The target is a Knr4/Smi1-like domain-containing protein from Bacteroidota.

Target sequence: MEIKHLKELQENPKMYGYPGIINKPLTESEISRLEQLYNDGKQFPLALKELLFLAGDLCYVLEYGTHDSQRELQDYVRQILMEENKEITDPYLVIDIYGGSQFLFVYLNQGDDPIVYIARYFDKTNWIKALSYTISEYISVSIERTKQGRNPF

Starting minibinder sequence: LEFLKSSNLSKEQQVIIALPFYRQILKQNGKSTEKGMEEVASKIEAAKSAEEIIAILKEEEKKLR

The predicted pose of the binder on its target:
Amino acid sequence: MEIKHLKELQENPKMYGYPGIINKPLTESEISRLEQLYNDGKQFPLALKELLFLAGDLCYVLEYGTHDSQRELQDYVRQILMEENKEITDPYLVIDIYGGSQFLFVYLNQGDDPIVYIARYFDKTNWIKALSYTISEYISVSIERTKQGRNPF
Amino acid sequence: LEFLKSSNLSKEQQVIIALPFYRQILKQNGKSTEKGMEEVASKIEAAKSAEEIIAILKEEEKKLR
């Protein structure tokens, strides 16, 4: 797979300051299964496919690797939303979950390098908010933070 | 592990960062994160300094080898 948006992630596969943590990829076949499950077989945005291909099983600047698989992560969040009587009606995929109360996601129909959204699923109103970052920008800022010796997430 | 000693991190923030960091170490070593965190999380949460957290992380990492 040729990388267009996430070249910095491709070039920096090991955590700066702790190189024993190395990004773990998904295969193209595994990504295709996720597309079947969560996007009706339509392709994911290119930057999301790149994230999954480079680091979909573990990404050192995201906490999702603490789940056993992407499917476990995605279904866990969907279960939380159901329990909270909440719904995201457009196709979406989670790209991180942390803090016991929030997750990051992207919509699957908003172009190749979509805006990252945050969902605070215990808030009663205005619980979804756009961040000022696309996937590629969010990942690059996070990588540069670790190069400066700061916490990875 | 020097990022935990940053003067900008409170003790609470040090714990909040250290827990998922150790989960990634477990995953990197092919271990269950749920089972691997059961005792270690309470040790990290009870630590009184970044130095204690780092000592806990180093000791627990050795056990994974």

The structures and binding effects described here may be plausible, but all are computed and none is measured.

The first mutant, F21V+Q28F, is predicted to impair binding relative to its parent, the starting design. Both positions lie in binder helix 1, where Phe21 rests against target Met15, Tyr18 and Ile21, while Gln28 touches target Ile21 and hydrogen-bonds to the Ile22 backbone. Valine has less reach, and phenylalanine cannot make that hydrogen bond. The mutant has no reliable modelled placement, so either loss could matter.

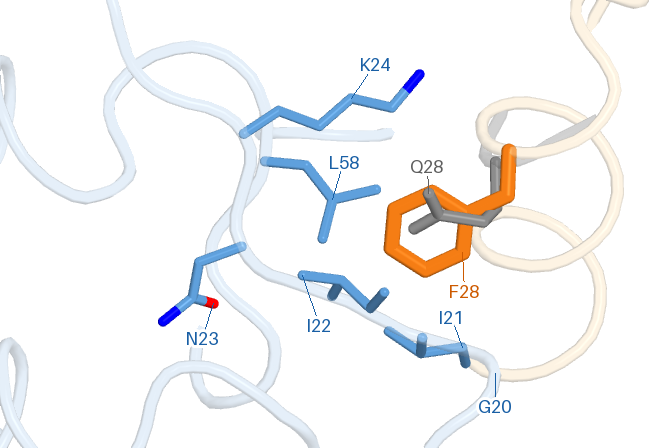
Q28F overlaid on the parent's pose near target Ile21, Ile22 and Leu58, with the old side chain gray, the new one orange and target residues blue. Throughout, dashed lines are the polar contacts of just the one model drawn; the discussion ignores those that don't recur across predictions.

Q28F+E61H is also predicted to impair binding. Along with the glutamine that bonds to target Ile22, it replaces Glu61 of binder helix 3, which hydrogen-bonds to target Tyr18. The new contacts are uncertain. Suspicion falls on the shared Q28F, though neither mutant isolates it.

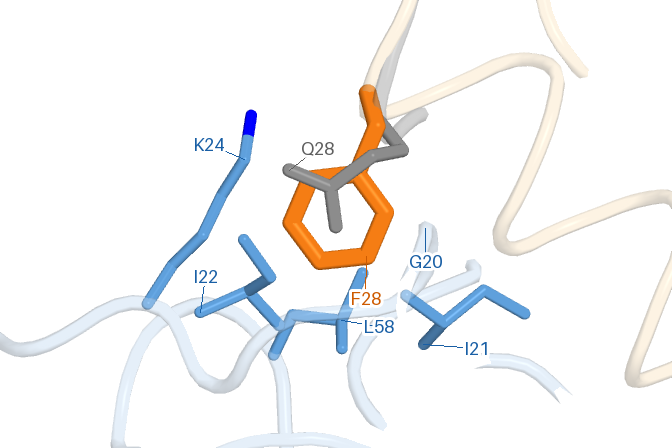
Q28F superimposed on the parent's pose, beside target Ile21, Ile22 and Lys24.

With L9K+P20T, the prediction is again impaired binding. Leu9, in a binder loop, only grazes target Asn151, whereas Pro20 in helix 1 sits against target Glu63 and Phe153. A polar, branched threonine may suit that spot poorly, but the model settles on no clear arrangement, and the added lysine could contribute.

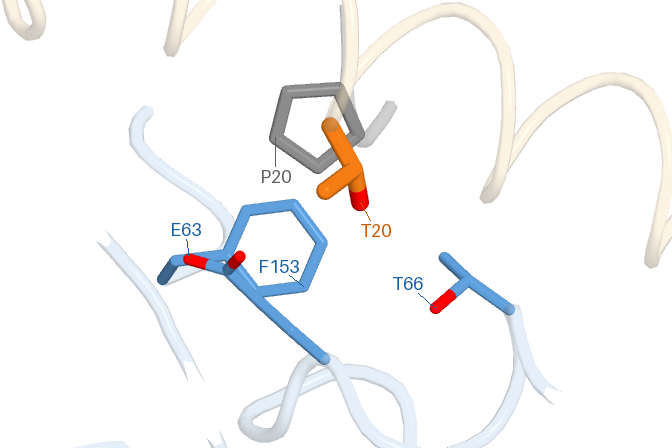
P20T with target Glu63, Thr66 and Phe153.

P20Y+I25M is predicted to impair binding as well. Tyrosine puts a large ring where the compact proline meets target Glu63 and Phe153, and methionine replaces a helix 1 isoleucine that lies against target Tyr18 and Ile21. Crowding at binder position 20 is a reasonable guess, without a dependable pose to confirm it.

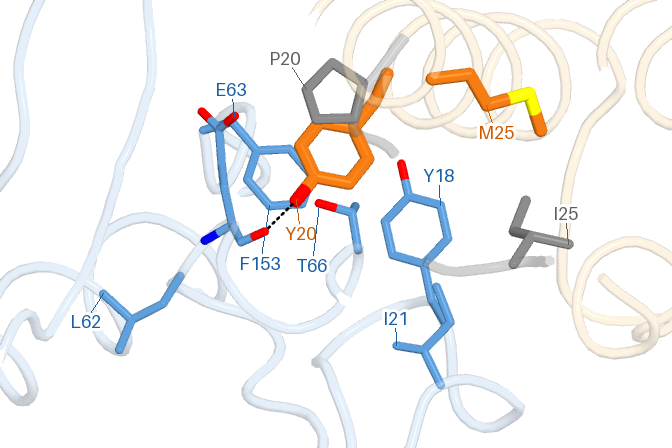
P20Y+I25M among target Tyr18, Ile21, Glu63 and Phe153.

P20A+K35F+E61D is predicted to improve binding and becomes the parent. Binder Ala20 keeps the contact with target Phe153 but leaves Glu63, and binder Asp61 retains the hydrogen bond to target Tyr18 while also packing against it. Loop position 35 makes no lasting contact as either lysine or phenylalanine. Elsewhere, binder Thr33 now meets target Thr66 and bonds through its backbone to Asp68, while binder Ile17 loosens from target Asn151. Alanine may regularize helix 1 by restoring the backbone NH that proline lacks, without the bulk of threonine or tyrosine, but the credit belongs to the three substitutions together.

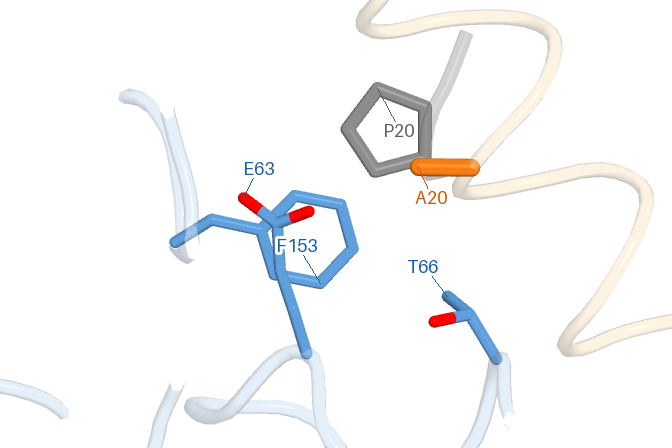
P20A beside target Glu63, Thr66 and Phe153.

L1W, at the binder's N-terminus, is predicted to impair binding against this new parent. Tryptophan lies on target Tyr18 just as leucine does, but binder Phe21 loses target Tyr18 and Ile21 and picks up Pro152. Binder Lys27 also gains packing with target Lys24. The large indole seems to disturb the neighboring hydrophobic fit for little return.

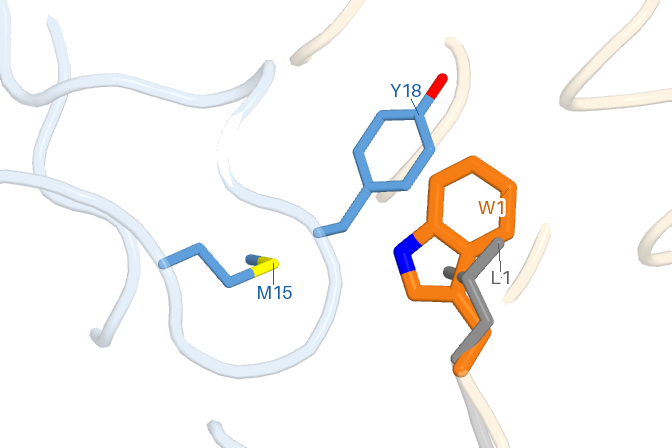
L1W next to target Met15 and Tyr18.

L1V+F3M+Q28V is predicted to impair binding severely. In the parent, binder Leu1 covers target Tyr18, and binder Phe3, in the same loop, nestles against target Met15, Arg150, Asn151 and Pro152. The mutant shortens the leucine, removes the ring and gives up the amide that bonds to target Ile22. No trustworthy complex emerges, so the damage cannot be apportioned.

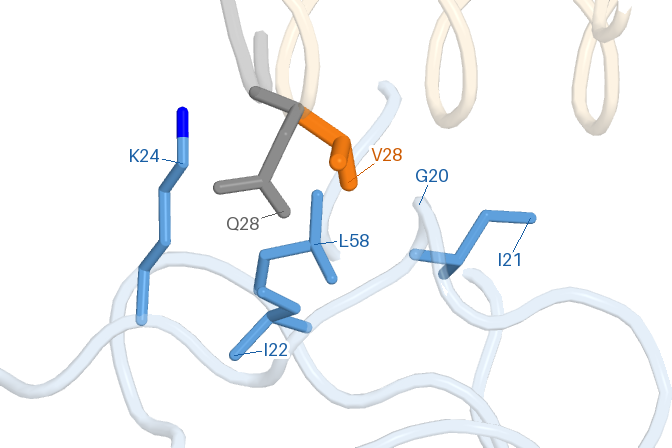
Q28V near target Ile21, Ile22, Lys24 and Leu58.

The single substitution Q24M is predicted to improve binding, and it is carried forward. In binder helix 1, Gln24 lies against target Leu58 and Phe153 and hydrogen-bonds to the Leu62 backbone. Methionine forfeits that bond, keeps the packing and extends it to target Ile21 and Tyr60. These surroundings are largely hydrophobic, so a flexible nonpolar chain probably gains more than an amide that must shed water to enter.

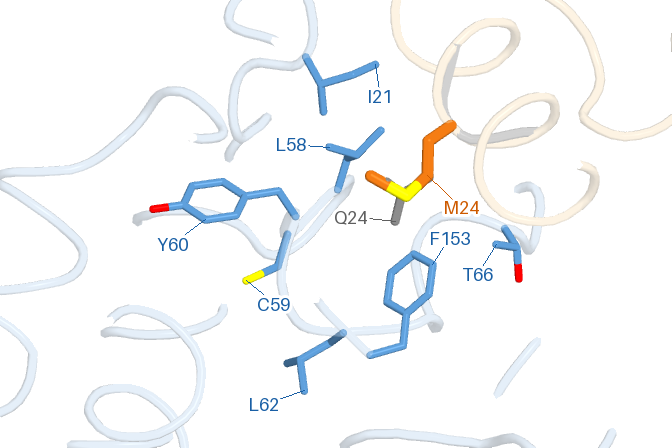
Q24M among target Ile21, Leu58, Tyr60 and Phe153.

Q28M leaves predicted binding about the same, so the parent keeps its glutamine. Methionine loses the hydrogen bond to target Ile22 but still contacts Ile21 and Ile22, and it reaches Lys24. Nearby, binder Met24 trades target Ile21 and Tyr60 for Thr66, and binder Lys27 swaps its hydrogen bond with target Lys24 for packing. The glutamine's bond appears dispensable when a similarly shaped chain fills the space.

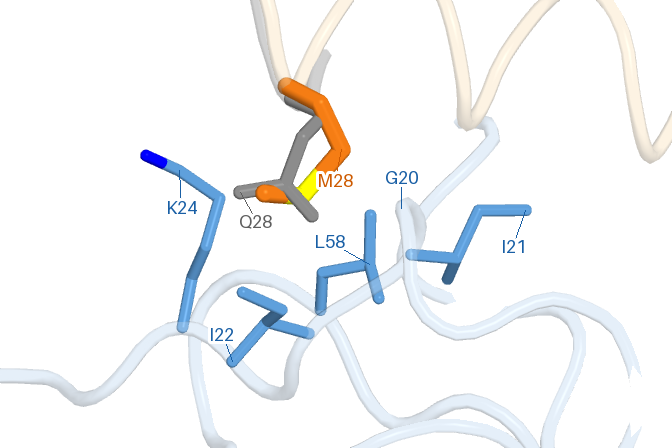
Q28M with target Ile21, Ile22 and Lys24.

M24A+Q28H is predicted to impair binding greatly, and its position on the target is unresolved. Alanine removes most of the side chain that spans target Ile21, Leu58, Tyr60 and Phe153, while histidine sets a rigid ring where the binder's glutamine meets target Ile22. An emptied hydrophobic site is a likely cost, though the ring may add to it.

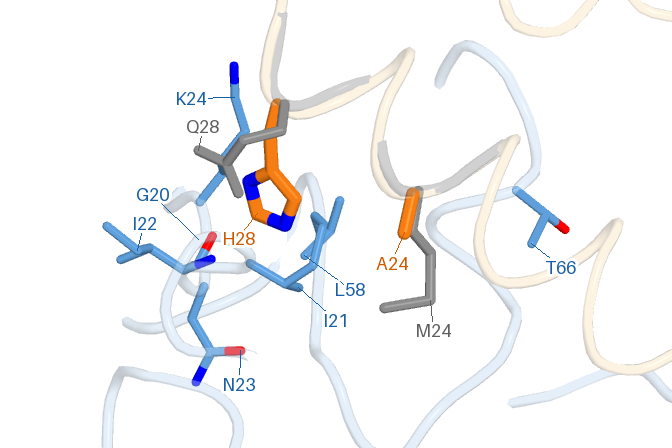
M24A+Q28H laid onto the parent's pose, near target Ile21, Ile22, Leu58 and Thr66.

For K27N, predicted binding is essentially unchanged, and the parent stays. Lys27 in binder helix 1 forms a salt bridge with target Asp57, hydrogen-bonds to the backbones of Asp57, Gly65 and His67, and leans on Asp57, Leu58 and Asp68. Asparagine loses the salt bridge, the packing and the His67 bond, but keeps the other backbone bonds and adds a side-chain bond to target Lys24. This suggests that hydrogen bonding can compensate for the positive charge here.

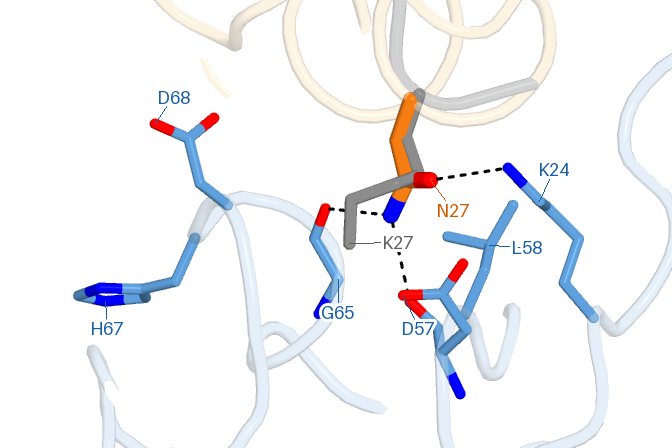
K27N amid target Lys24, Asp57, Gly65 and His67.

F21L+R23T+K27H, all in helix 1, is predicted to impair binding. Binder Leu21 keeps target Met15 but exchanges Tyr18 and Ile21 for Phe153. Binder Thr23 touches target Thr66 as the arginine does, and His27 preserves most of the lysine's contacts, with a hydrogen bond to target Asp57 replacing the salt bridge. Binder Leu1 and Ile25 gain contacts, but Gln28 stops packing against target Ile21 and Ile22, and binder Met24 loses target Tyr60. These mixed changes identify no single cause.

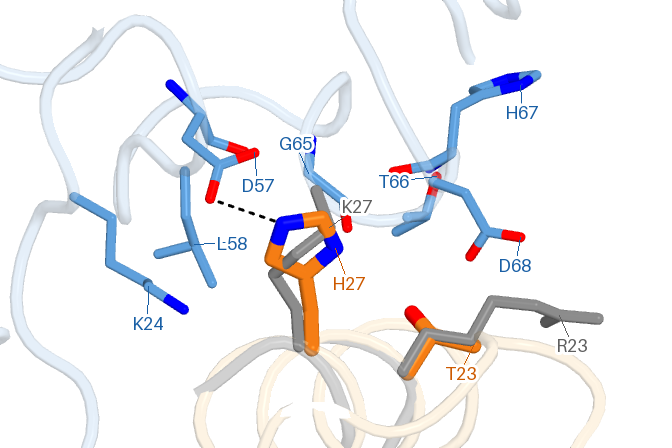
R23T+K27H beside target Asp57, Gly65, Thr66 and Asp68.

I17V+R23E is predicted to impair binding sharply. In the parent's helix 1, Ile17 only brushes target Asn151, and Arg23 lies on target Thr66. The charge reversal may be unwelcome near target Glu63 and Asp68, but this is conjecture, since the mutant cannot be placed with confidence and valine may have its own cost.

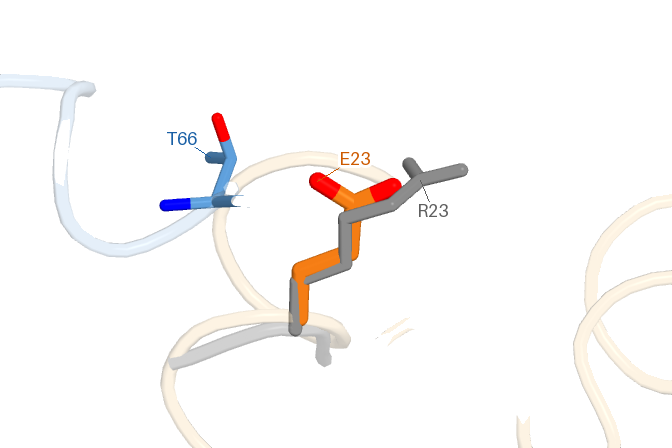
R23E next to target Thr66.

On its own, Q28Y is predicted to impair binding strongly. The parent's glutamine fits against target Ile21 and Ile22, whereas the tyrosine mutant finds no convincing pose. Because methionine is tolerated without the hydrogen bond, the likelier problem is the bulk and rigidity of the ring. That would also fit the mutants carrying phenylalanine or histidine here.

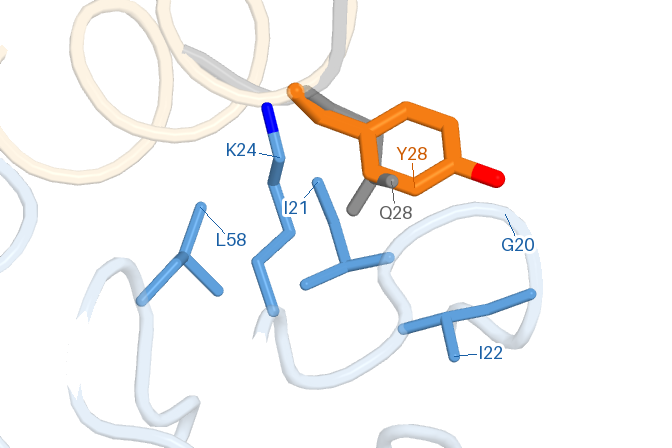
Q28Y near target Gly20, Ile21, Ile22 and Leu58.

A large impairment of binding is predicted for R23P+K27Q+R65E. Proline replaces the arginine on target Thr66 and may distort helix 1, and glutamine cannot keep the salt bridge to target Asp57. At the binder's C-terminus, glutamate cannot donate the hydrogen bond that Arg65 makes to the backbone of target Gly20. All three also make the binder more negative opposite an acidic site, although the modelled complex is too uncertain to separate these explanations.

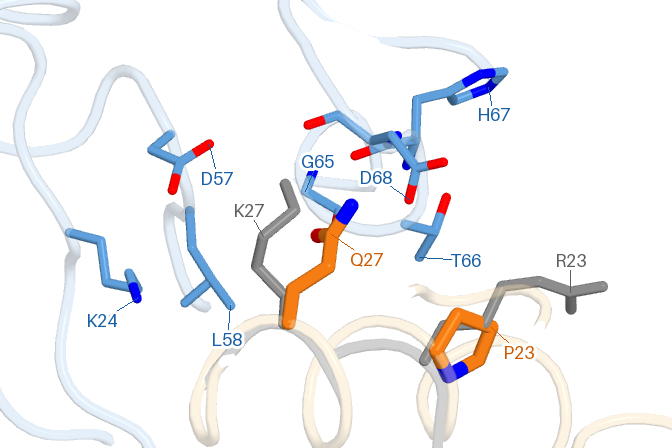
R23P+K27Q overlaid on the parent's pose, with target Asp57, Gly65, Thr66 and Asp68.

I16H+F21I is predicted to improve binding greatly, and both helix 1 substitutions are kept. Binder Ile16 has no consistent partner, but His16 packs against target Glu63 and hydrogen-bonds to it. At binder position 21, isoleucine leaves the phenylalanine's partners, target Met15, Tyr18 and Ile21, for Phe153, which binder Ile17 now reaches too. Binder Leu1 gains a backbone-to-backbone bond with target Gly17, and binder Ile25 gains target Ile21. In exchange, target Met15 loses binder Phe3, target Tyr60 loses binder Met24, and target Lys24 loses its bond to the binder's Lys27 backbone. A polar partner for the carboxylate and a hydrophobic cluster around Phe153 plausibly explain the gain, though neither substitution is tested alone.

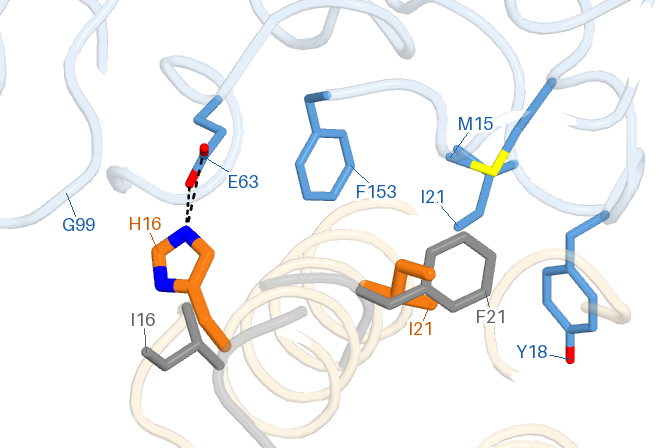
I16H+F21I with target Met15, Tyr18, Ile21, Glu63 and Phe153.

This mutant is the best design overall, carrying I16H+P20A+F21I+Q24M+K35F+E61D. Its interface is modelled with confidence, and it is predicted to bind far better than the starting design.

Final sequence: LEFLKSSNLSKEQQVHIALAIYRMILKQNGKSTEFGMEEVASKIEAAKSAEEIIAILKEEDKKLR

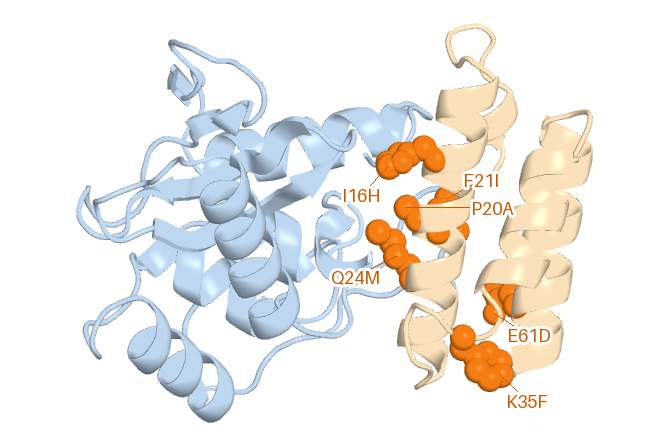
The whole final complex, with the target pale blue, the binder pale orange and side chains that differ from the start as orange spheres.

The predictions favor a binder whose first helix presents an aliphatic face to target Phe153, Leu58, Ile21 and Tyr18. On the binder, that means a long nonpolar Met24, the only improvement isolated by a single substitution, supported by Ile17, a small Ala20, Ile21 and Ile25. Polar groups flank this face. Binder His16 pairs with target Glu63, and a hydrogen-bond donor at binder position 27, lysine or asparagine, meets the backbones of target Asp57 and Gly65. Binder position 28 suits a flexible, slender chain, glutamine or methionine, against target Ile22.

Around the edge, the favored design holds target Tyr18 with binder Leu1 and Asp61, target Arg150 to Pro152 with binder Phe3, and target Thr66 with binder Arg23 and Thr33, the latter also bonding to target Asp68. The predictions argue most directly against an aromatic ring at binder position 28 and tryptophan at position 1. More tentatively, since the evidence comes from combined substitutions, they disfavor larger side chains at position 20, truncation at position 24, proline at position 23 and added negative charge at positions 23 and 65.